Design review of a minibinder against an IS66 transposase domain protein

The starting design was a 75-residue minibinder that sat with one helix against its target and one strand paired with a target strand. The target was the transposase IS66 central domain-containing protein from Erysipelotrichales, and the sequence used may represent a single domain of it.

Target sequence: MVVFIYENTRGHEHAQKHLEGYHHILQTDGYQAYEKLEGITHVGCWAHCRRKYKEALDSAPAGVDLKQTASYRLFHKINKLFQIEKENADRSYEEIRQIRQVQSKPLVDDFFEDVRECAKVAVDKTKLSEALKYSINQEEKLRVYLEDGRIEISNNRAENAIRPFCVGRRYVLNLFMCLRM

Starting binder sequence: MIKELTKEELLDELKKYGGADEQFKKILDIMFEEYEKNKDKSEHSANLLFPDKNGERRALKILANKDGKAFVEII

Computed backbone of the complex, before any changes:
């Protein structure tokens, strides 16, 4: 659907041809099992990315003003992305895509610019350097969620459960309770 | 609408949309194998976007796996 809207400014032919060469987008918590499959676009997890910066923040030496650290700044830039998702969880998938393009994409662009600047001066073998390397290596996958509102910002089971709760919330919640027996 | 399906029943359901190609079958094989490997975790979820027979992008959401069955929604 999102691809069709983008292609409608160019005509039906472009939409059809584009989709024929673009088959699968996969979001899962076990992506290593799928890594050898060809022709799959994998979705990165912003919750995992955020956790890396939280770990870096938690590893700060005693006496450091945490609010002045790169770890704090980058952690909170990611939090802004999650806040946008939370505020717009009840919207249609196309509305979510539009909101991501208008509001989230500039923040993602800013985040990765900040990451690259930090990486120039980061001390190797620190939690921060690990978080920065993770971000740079995963940038393409982390950006995928911007393209379709049906893609979740996070691959984690807990984050995925929050989204279904908003769409069919009473029914899905009851199903989860049944499954845990 | 959420459905409770075996892997084979899910493949049959996906034929209605035209999405059950060989790549899709490989993905489903891995998903059900990962469930078996992780039985002490009671839930496993996935979100797979695919083009249907009309070129429209659809999402297969696997909300949970239990006892060889998946609880799925196609949107």
């Amino acid at each position: 659907m999102v691809v069709f809207i983008y292609e409608n400014t160019r005509g039906h032919e472009h939409a059809q041809k584009h989709l024929e060469g673009y088959h699968h987008i996969l979001q899962t918590d076990g992506y290593q099992a799928y890594e050898k499959l060809e022709g799959i676009t994998h979705v990165g997890c912003w919750a995992h990315c955020r956790r890396k910066y939280k770990e870096a923040l938690d590893s700060a030496p005693a006496g450091v003003d945490l609010k002045q650290t790169a770890s704090y700044r980058l952690f909170h830039k990611i939090n802004k992305l999650f806040q946008i998702e939370k505020e717009n969880a009840d919207r249609s998938y196309e509305e979510i895509r539009q909101i991501r393009q208008v509001q989230s994409k500039p923040l993602v662009d800013d985040f990765f610019e900040d990451v690259r600047e930090c990486a120039k001066v980061a001390v190797d073998k620190t939690k921060l350097s690990e978080a920065l390397k993770y971000s740079i290596n995963q940038e393409e996958k982390l950006r995928v969620y911007l393209e379709d509102g049906r893609i979740e910002i996070s691959n984690n089971r807990a984050e995925n459960a929050i989204r279904p709760f908003c769409v069919g919330r009473r029914y899905v919640l009851n199903l989860f309770m049944c499954l845990r027996m | 609408m959420i459905k409770e399906l075996t892997k084979e029943e899910l493949l049959d359901e996906l034929k209605k949309y035209g999405g059950a190609d060989e790549q899709f079958k490989k993905i489903l094989d891995i998903m059900f194998e990962e469930y078996e490997k992780n039985k002490d975790k009671s839930e496993h979820s996935a979100n797979l976007l695919f083009p249907d027979k009309n070129g429209e992008r659809r999402a297969l959401k696997i909300l949970a796996n239990k006892d060889g069955k998946a609880f799925v929604e196609i949107i």

Every structure and binding outcome here was computed, with no affinity measurement behind it.

In the binder's second strand, N47 and L49 formed backbone hydrogen bonds with target Q27 and I25. On its second helix, I27, I30 and M31 covered a largely nonpolar patch made of target L26, A33, Y34, L37 and I40. The third strand supplied charge, with binder R57 paired to target D148 and binder K61 to target E152. Each mutant below altered the binder and was compared with its parent, the best design so far, here called the incumbent.

Mutant 1. M31→V and L49→A shortened two nonpolar side chains. M31 had rested on target Y34, while L49 had lain against target I25, D148 and I151. Predicted affinity was far lower, and the starting design remained the incumbent. The model could not place the mutant reliably. Alanine probably left a gap where leucine had been, and valine is less suited to a helix than methionine, but the effects were not separated.

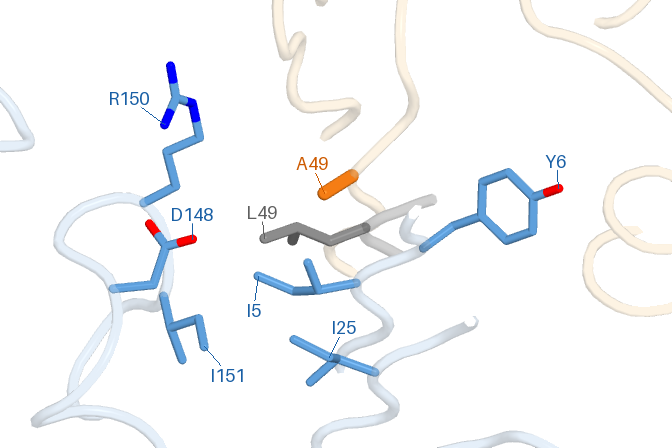
L49→A is shown with the old side chain in gray, the new one in orange, and target I5, Y6, I25, D148, R150 and I151 in blue. The close-ups each come from a single predicted structure, whose polar contacts are dashed; some don't hold up in repeat predictions, and the text doesn't count them.

Mutant 2. F24→Q and F50→L replaced two aromatic residues. F24 had only grazed target H24, and F50 had made similarly faint contact with target H23 and H24. By the model, this mutant was much less likely to bind, and it was set aside. No dependable pose emerged. Such light contacts do not explain the loss, although one or both rings may have supported the binder's own fold.

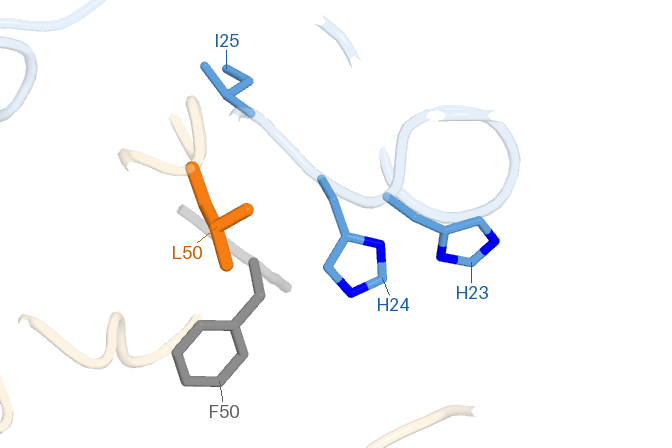
F50→L appears near target H23, H24 and I25, with the mutant laid onto the earlier design's pose.

Mutant 3. K61→N and K66→W removed two lysines from the third strand. K61 had formed a salt bridge with target E152, whereas K66 had no lasting target contact. Predicted affinity fell steeply, and neither mutation was kept. The binder's placement became uncertain. Asparagine is short and neutral and cannot replace that salt bridge, which is a plausible cause, though the bulky tryptophan may also have contributed.

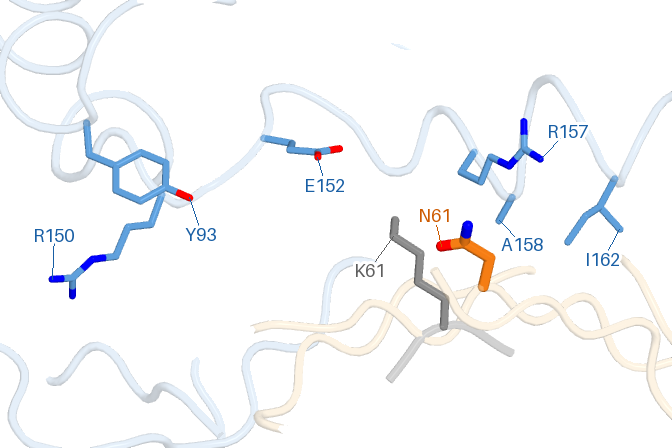
K61→N is shown with target Y93, R150, E152, R157, A158 and I162.

Mutant 4. N65→M changed a third-strand residue that had no consistent contact with the target. The mutant had higher predicted affinity and became the incumbent. M65 did not engage the target either, but the pose shifted: binder I27 gained contact with target Y34, and the backbone of binder R57 lost its hydrogen bond to target R150. The benefit was presumably indirect, perhaps because methionine suits a strand better than asparagine does.

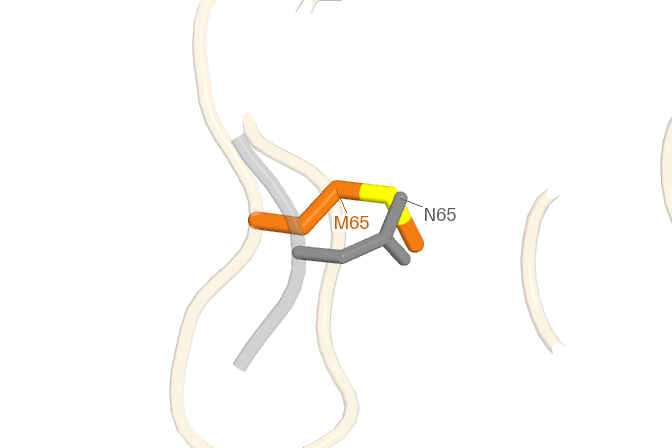
N65→M is shown with no target residue close enough to be drawn.

Mutant 5. L49→M exchanged the leucine lying against target I25, D148 and I151 for a longer, more flexible residue. Predicted affinity was lower, so leucine stayed. M49 preserved those contacts and the strand pairing and also reached target R150, to which the backbones of binder R57 and I75 gained hydrogen bonds. The added contacts do not account for the decline. Branched leucine may simply have fitted the site better, with less freedom to lose on binding.

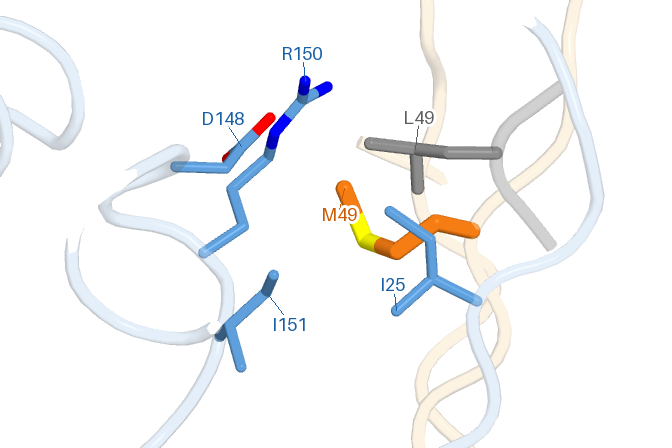
L49→M is shown among target I25, D148, R150 and I151.

Mutant 6. R57→N replaced the arginine that leaned on target I25 and formed a salt bridge with target D148. The model rated binding far less likely, and the incumbent stood. N57 only brushed target D148 and R150, and in the shifted pose binder Q23 gained a hydrogen bond to target H24. The likely problem was that asparagine gave up both packing and charge pairing while offering little in their place.

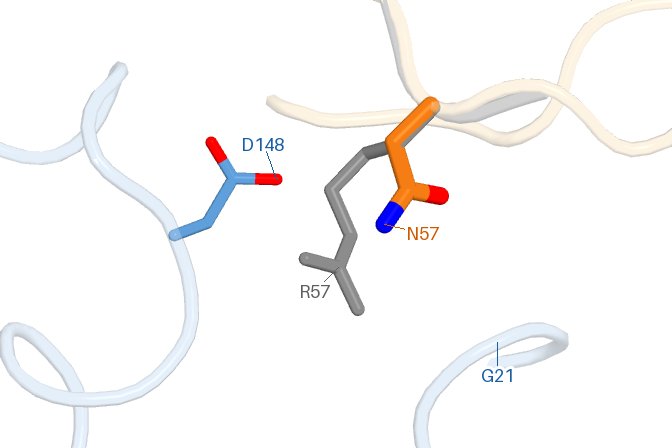
R57→N appears near target G21 and D148, with the old binder laid onto the new pose.

Mutant 7. K41→H, S45→T, N47→T and R57→H came together. In a binder loop, K41 had skimmed target D29, and S45 had lightly met target T28, N155 and R157. Beyond its strand pairing, N47 had rested on target Q27 and hydrogen-bonded to it and to the backbone of target R150. R57 had engaged target I25 and D148. Predicted affinity rose, and all four mutations joined M65 in the new incumbent. The pose shifted, leaving H41 without a stable contact, T45 against target R157, and T47 with only the backbone pairing. H57 lay against target L19 and Y22, hydrogen-bonded to the backbone of target H23, and bonded through its own backbone to target R150. Binder Q23, P51 and I75 also gained contacts. The histidine's new partners may have offset the lost salt bridge, but this mutant alone could not apportion the credit.

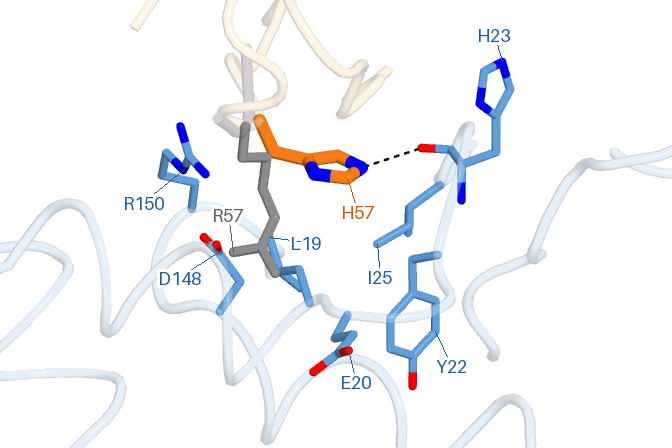
R57→H is shown with target L19, E20, Y22, H23, I25, D148 and R150.

Mutant 8. H57→R put arginine back where histidine had met target L19, Y22 and H23. Predicted affinity was much lower, and H57 was retained. Arginine recovered the salt bridge to target D148 and hydrogen-bonded to the backbone of target L19, but the pose moved and binder Q23 lost its hydrogen bond to target H24. In this sequence, the charge pair apparently did not make up for the ring's contacts.

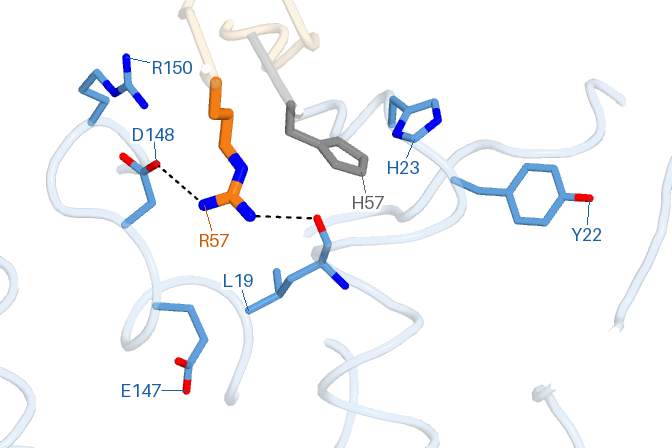
H57→R is shown with target L19, Y22, H23, E147, D148 and R150.

Mutant 9. H57→V substituted a small branched residue for the same ring, which sat against target L19 and Y22. This mutant was far less likely to bind, by the model, and was not carried forward. It yielded no trustworthy pose. Valine suits strands, but it was probably too short to stand in for histidine, and its side chain cannot hydrogen-bond to the backbone of target H23.

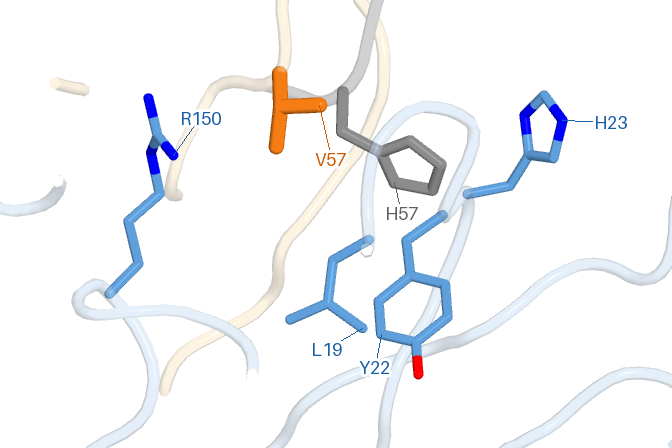
H57→V is shown beside target L19, Y22, H23 and R150.

Mutant 10. T47→N restored the starting residue at a position whose contact was the backbone pairing with target Q27. A large drop in predicted affinity left the incumbent in place. The model did not settle on a pose, so contacts offer no explanation. Threonine favors strand geometry more than asparagine does and may have steadied the pairing edge.

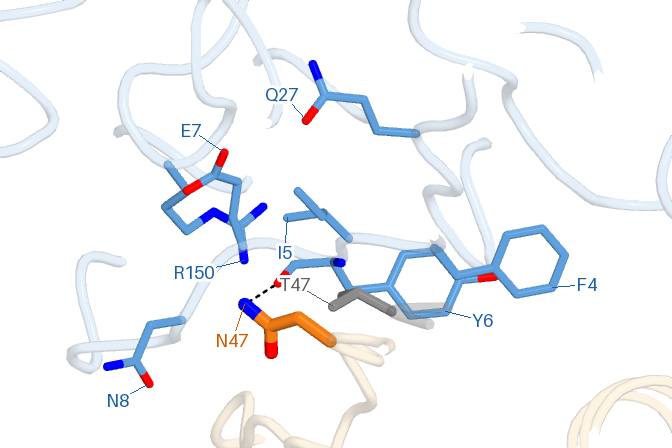
T47→N is shown with target F4, I5, Y6, E7, N8, Q27 and R150.

Mutant 11. T47→N and H57→R combined the two reversions, altering both the residue paired with target Q27 and the ring on target L19 and Y22. Predicted affinity was lower, though the drop was smaller than for either mutation alone, and the incumbent held. N47 regained its side-chain hydrogen bonds, and R57 paired with target D148 while lying close to the like charge of target R150. Binder I75 lost its contacts with target R150, and binder Q23 traded its hydrogen bond to target H24 for contact with target I40. The penalties did not add up, which suggests that positions 47 and 57 influenced each other.

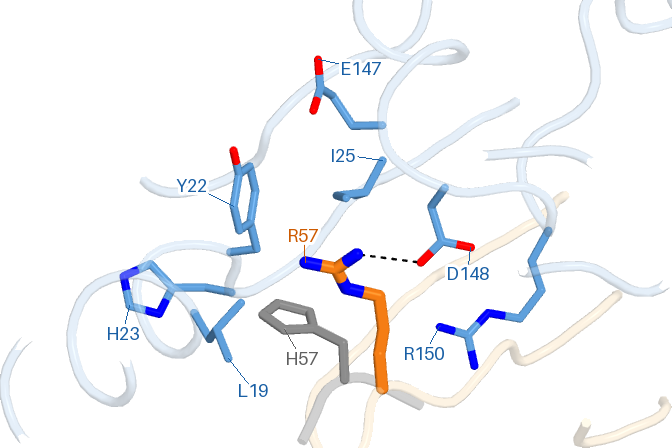
H57→R is shown with target L19, Y22, H23, I25, E147, D148 and R150.

Mutant 12. Q23→L and T47→Q changed the helix and the pairing strand together. Q23 had hydrogen-bonded to target H24 and the backbone of target E38, and T47 had paired with target Q27. Binding became much less likely in the model, and both mutations were dropped. No reliable complex was predicted. Leucine cannot make glutamine's side-chain hydrogen bonds, and Q47 lacks threonine's strand-favoring branch, so either could have been responsible.

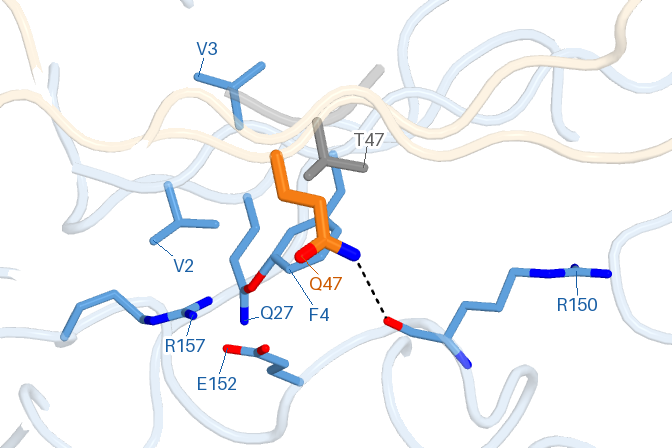
T47→Q is shown with target V2, V3, F4, Q27, R150, E152 and R157.

Mutant 13. K61→W replaced a lysine that lay along target R150, hydrogen-bonded to its backbone and formed a salt bridge with target E152. Predicted affinity dropped sharply, and the lysine was kept. The mutant's position on the target was unresolved. Consistent with mutant 3, this site appeared to need a slender, positively charged side chain, which neither tryptophan nor asparagine supplies.

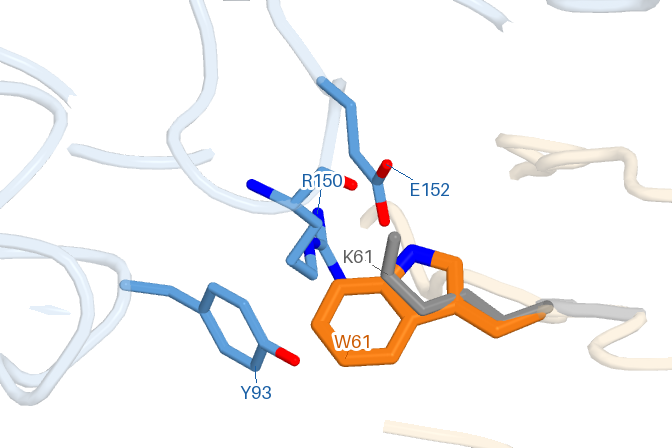
K61→W appears near target Y93, R150 and E152, with the mutant laid onto the earlier design's pose.

Mutant 14. F24→M and H57→R changed a phenylalanine in glancing contact with target H24 and the histidine against target L19 and Y22. The model gave this mutant higher predicted affinity, making it the incumbent. In a shifted pose, R57 rested on target I25, paired with target D148 and kept the backbone hydrogen bond to target R150. Binder Q23 lost its hydrogen bond to target H24, and binder P51 left target H23. Because mutant 8 carried H57→R alone and fared far worse, F24→M made the difference in the presence of arginine. M24 itself still scarcely reached target H24, so it may have acted through the binder's internal packing.

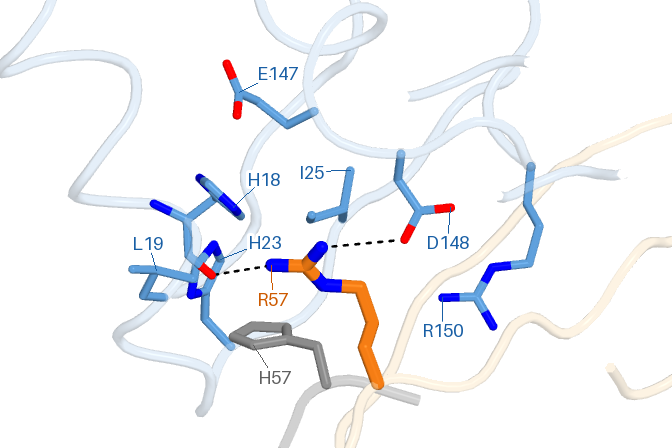
H57→R is shown with target H18, L19, H23, I25, E147, D148 and R150.

Mutant 15. F71→Y added a hydroxyl to a fourth-strand ring that had marginal contact with target V167. Predicted affinity was essentially unchanged, and the incumbent kept its place. Y71 had no persistent target contact, while binder R57 gained a hydrogen bond to the backbone of target L19 and approached the positive charge of target R150. Position 71 was probably too peripheral for so conservative a change to matter.

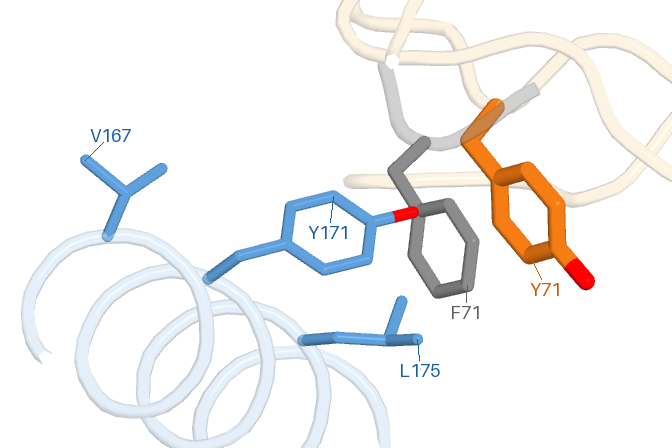
F71→Y is shown near target V167, Y171 and L175.

The best design overall was mutant 14, which the model rated far more likely to bind than the start and whose interface was predicted with confidence. It carried F24→M, K41→H, S45→T, N47→T and N65→M, with position 57 back at its original arginine.

Final binder sequence: MIKELTKEELLDELKKYGGADEQMKKILDIMFEEYEKNKDHSEHTATLLFPDKNGERRALKILAMKDGKAFVEII

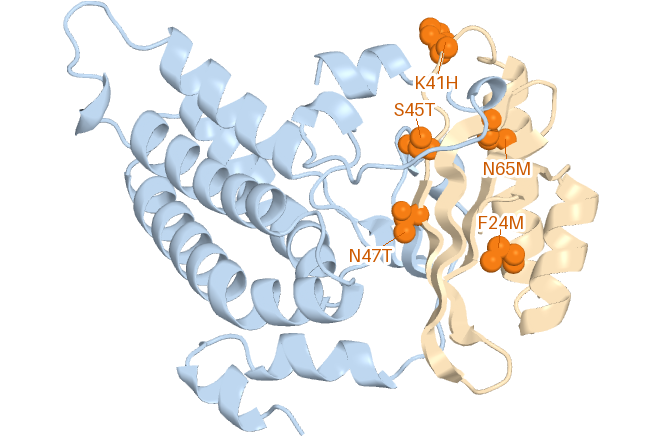
The final complex is shown with the target in pale blue, the binder in pale orange, and the side chains that differ from the start as orange spheres.

For this target, the predictions favor a binder strand that pairs with target I25 and Q27, beside a helix whose nonpolar I27 and I30 cover the patch around target Y34. Those isoleucines were never varied, so their role rests on the modelled contacts. On the pairing strand, the predictions favor threonine over asparagine at 47 and leucine over methionine at 49, even though the alternatives could make more contacts. They also favor lysine at binder position 61, facing target R150 and E152.

Binder position 57 appears to need a side chain that engages the target firmly, chosen together with its neighbors. Alongside T47, histidine against target L19 and Y22 was preferred when the binder had F24, while arginine paired with target D148 did best with M24. Methionine at 65 is also favored, despite making no steady target contact. The predictions argue against asparagine or valine at 57 and tryptophan at 61. Less certainly, since these were tried only in combination, they argue against shrinking binder M31 or L49, removing the ring of binder F50, or making binder Q23 nonpolar.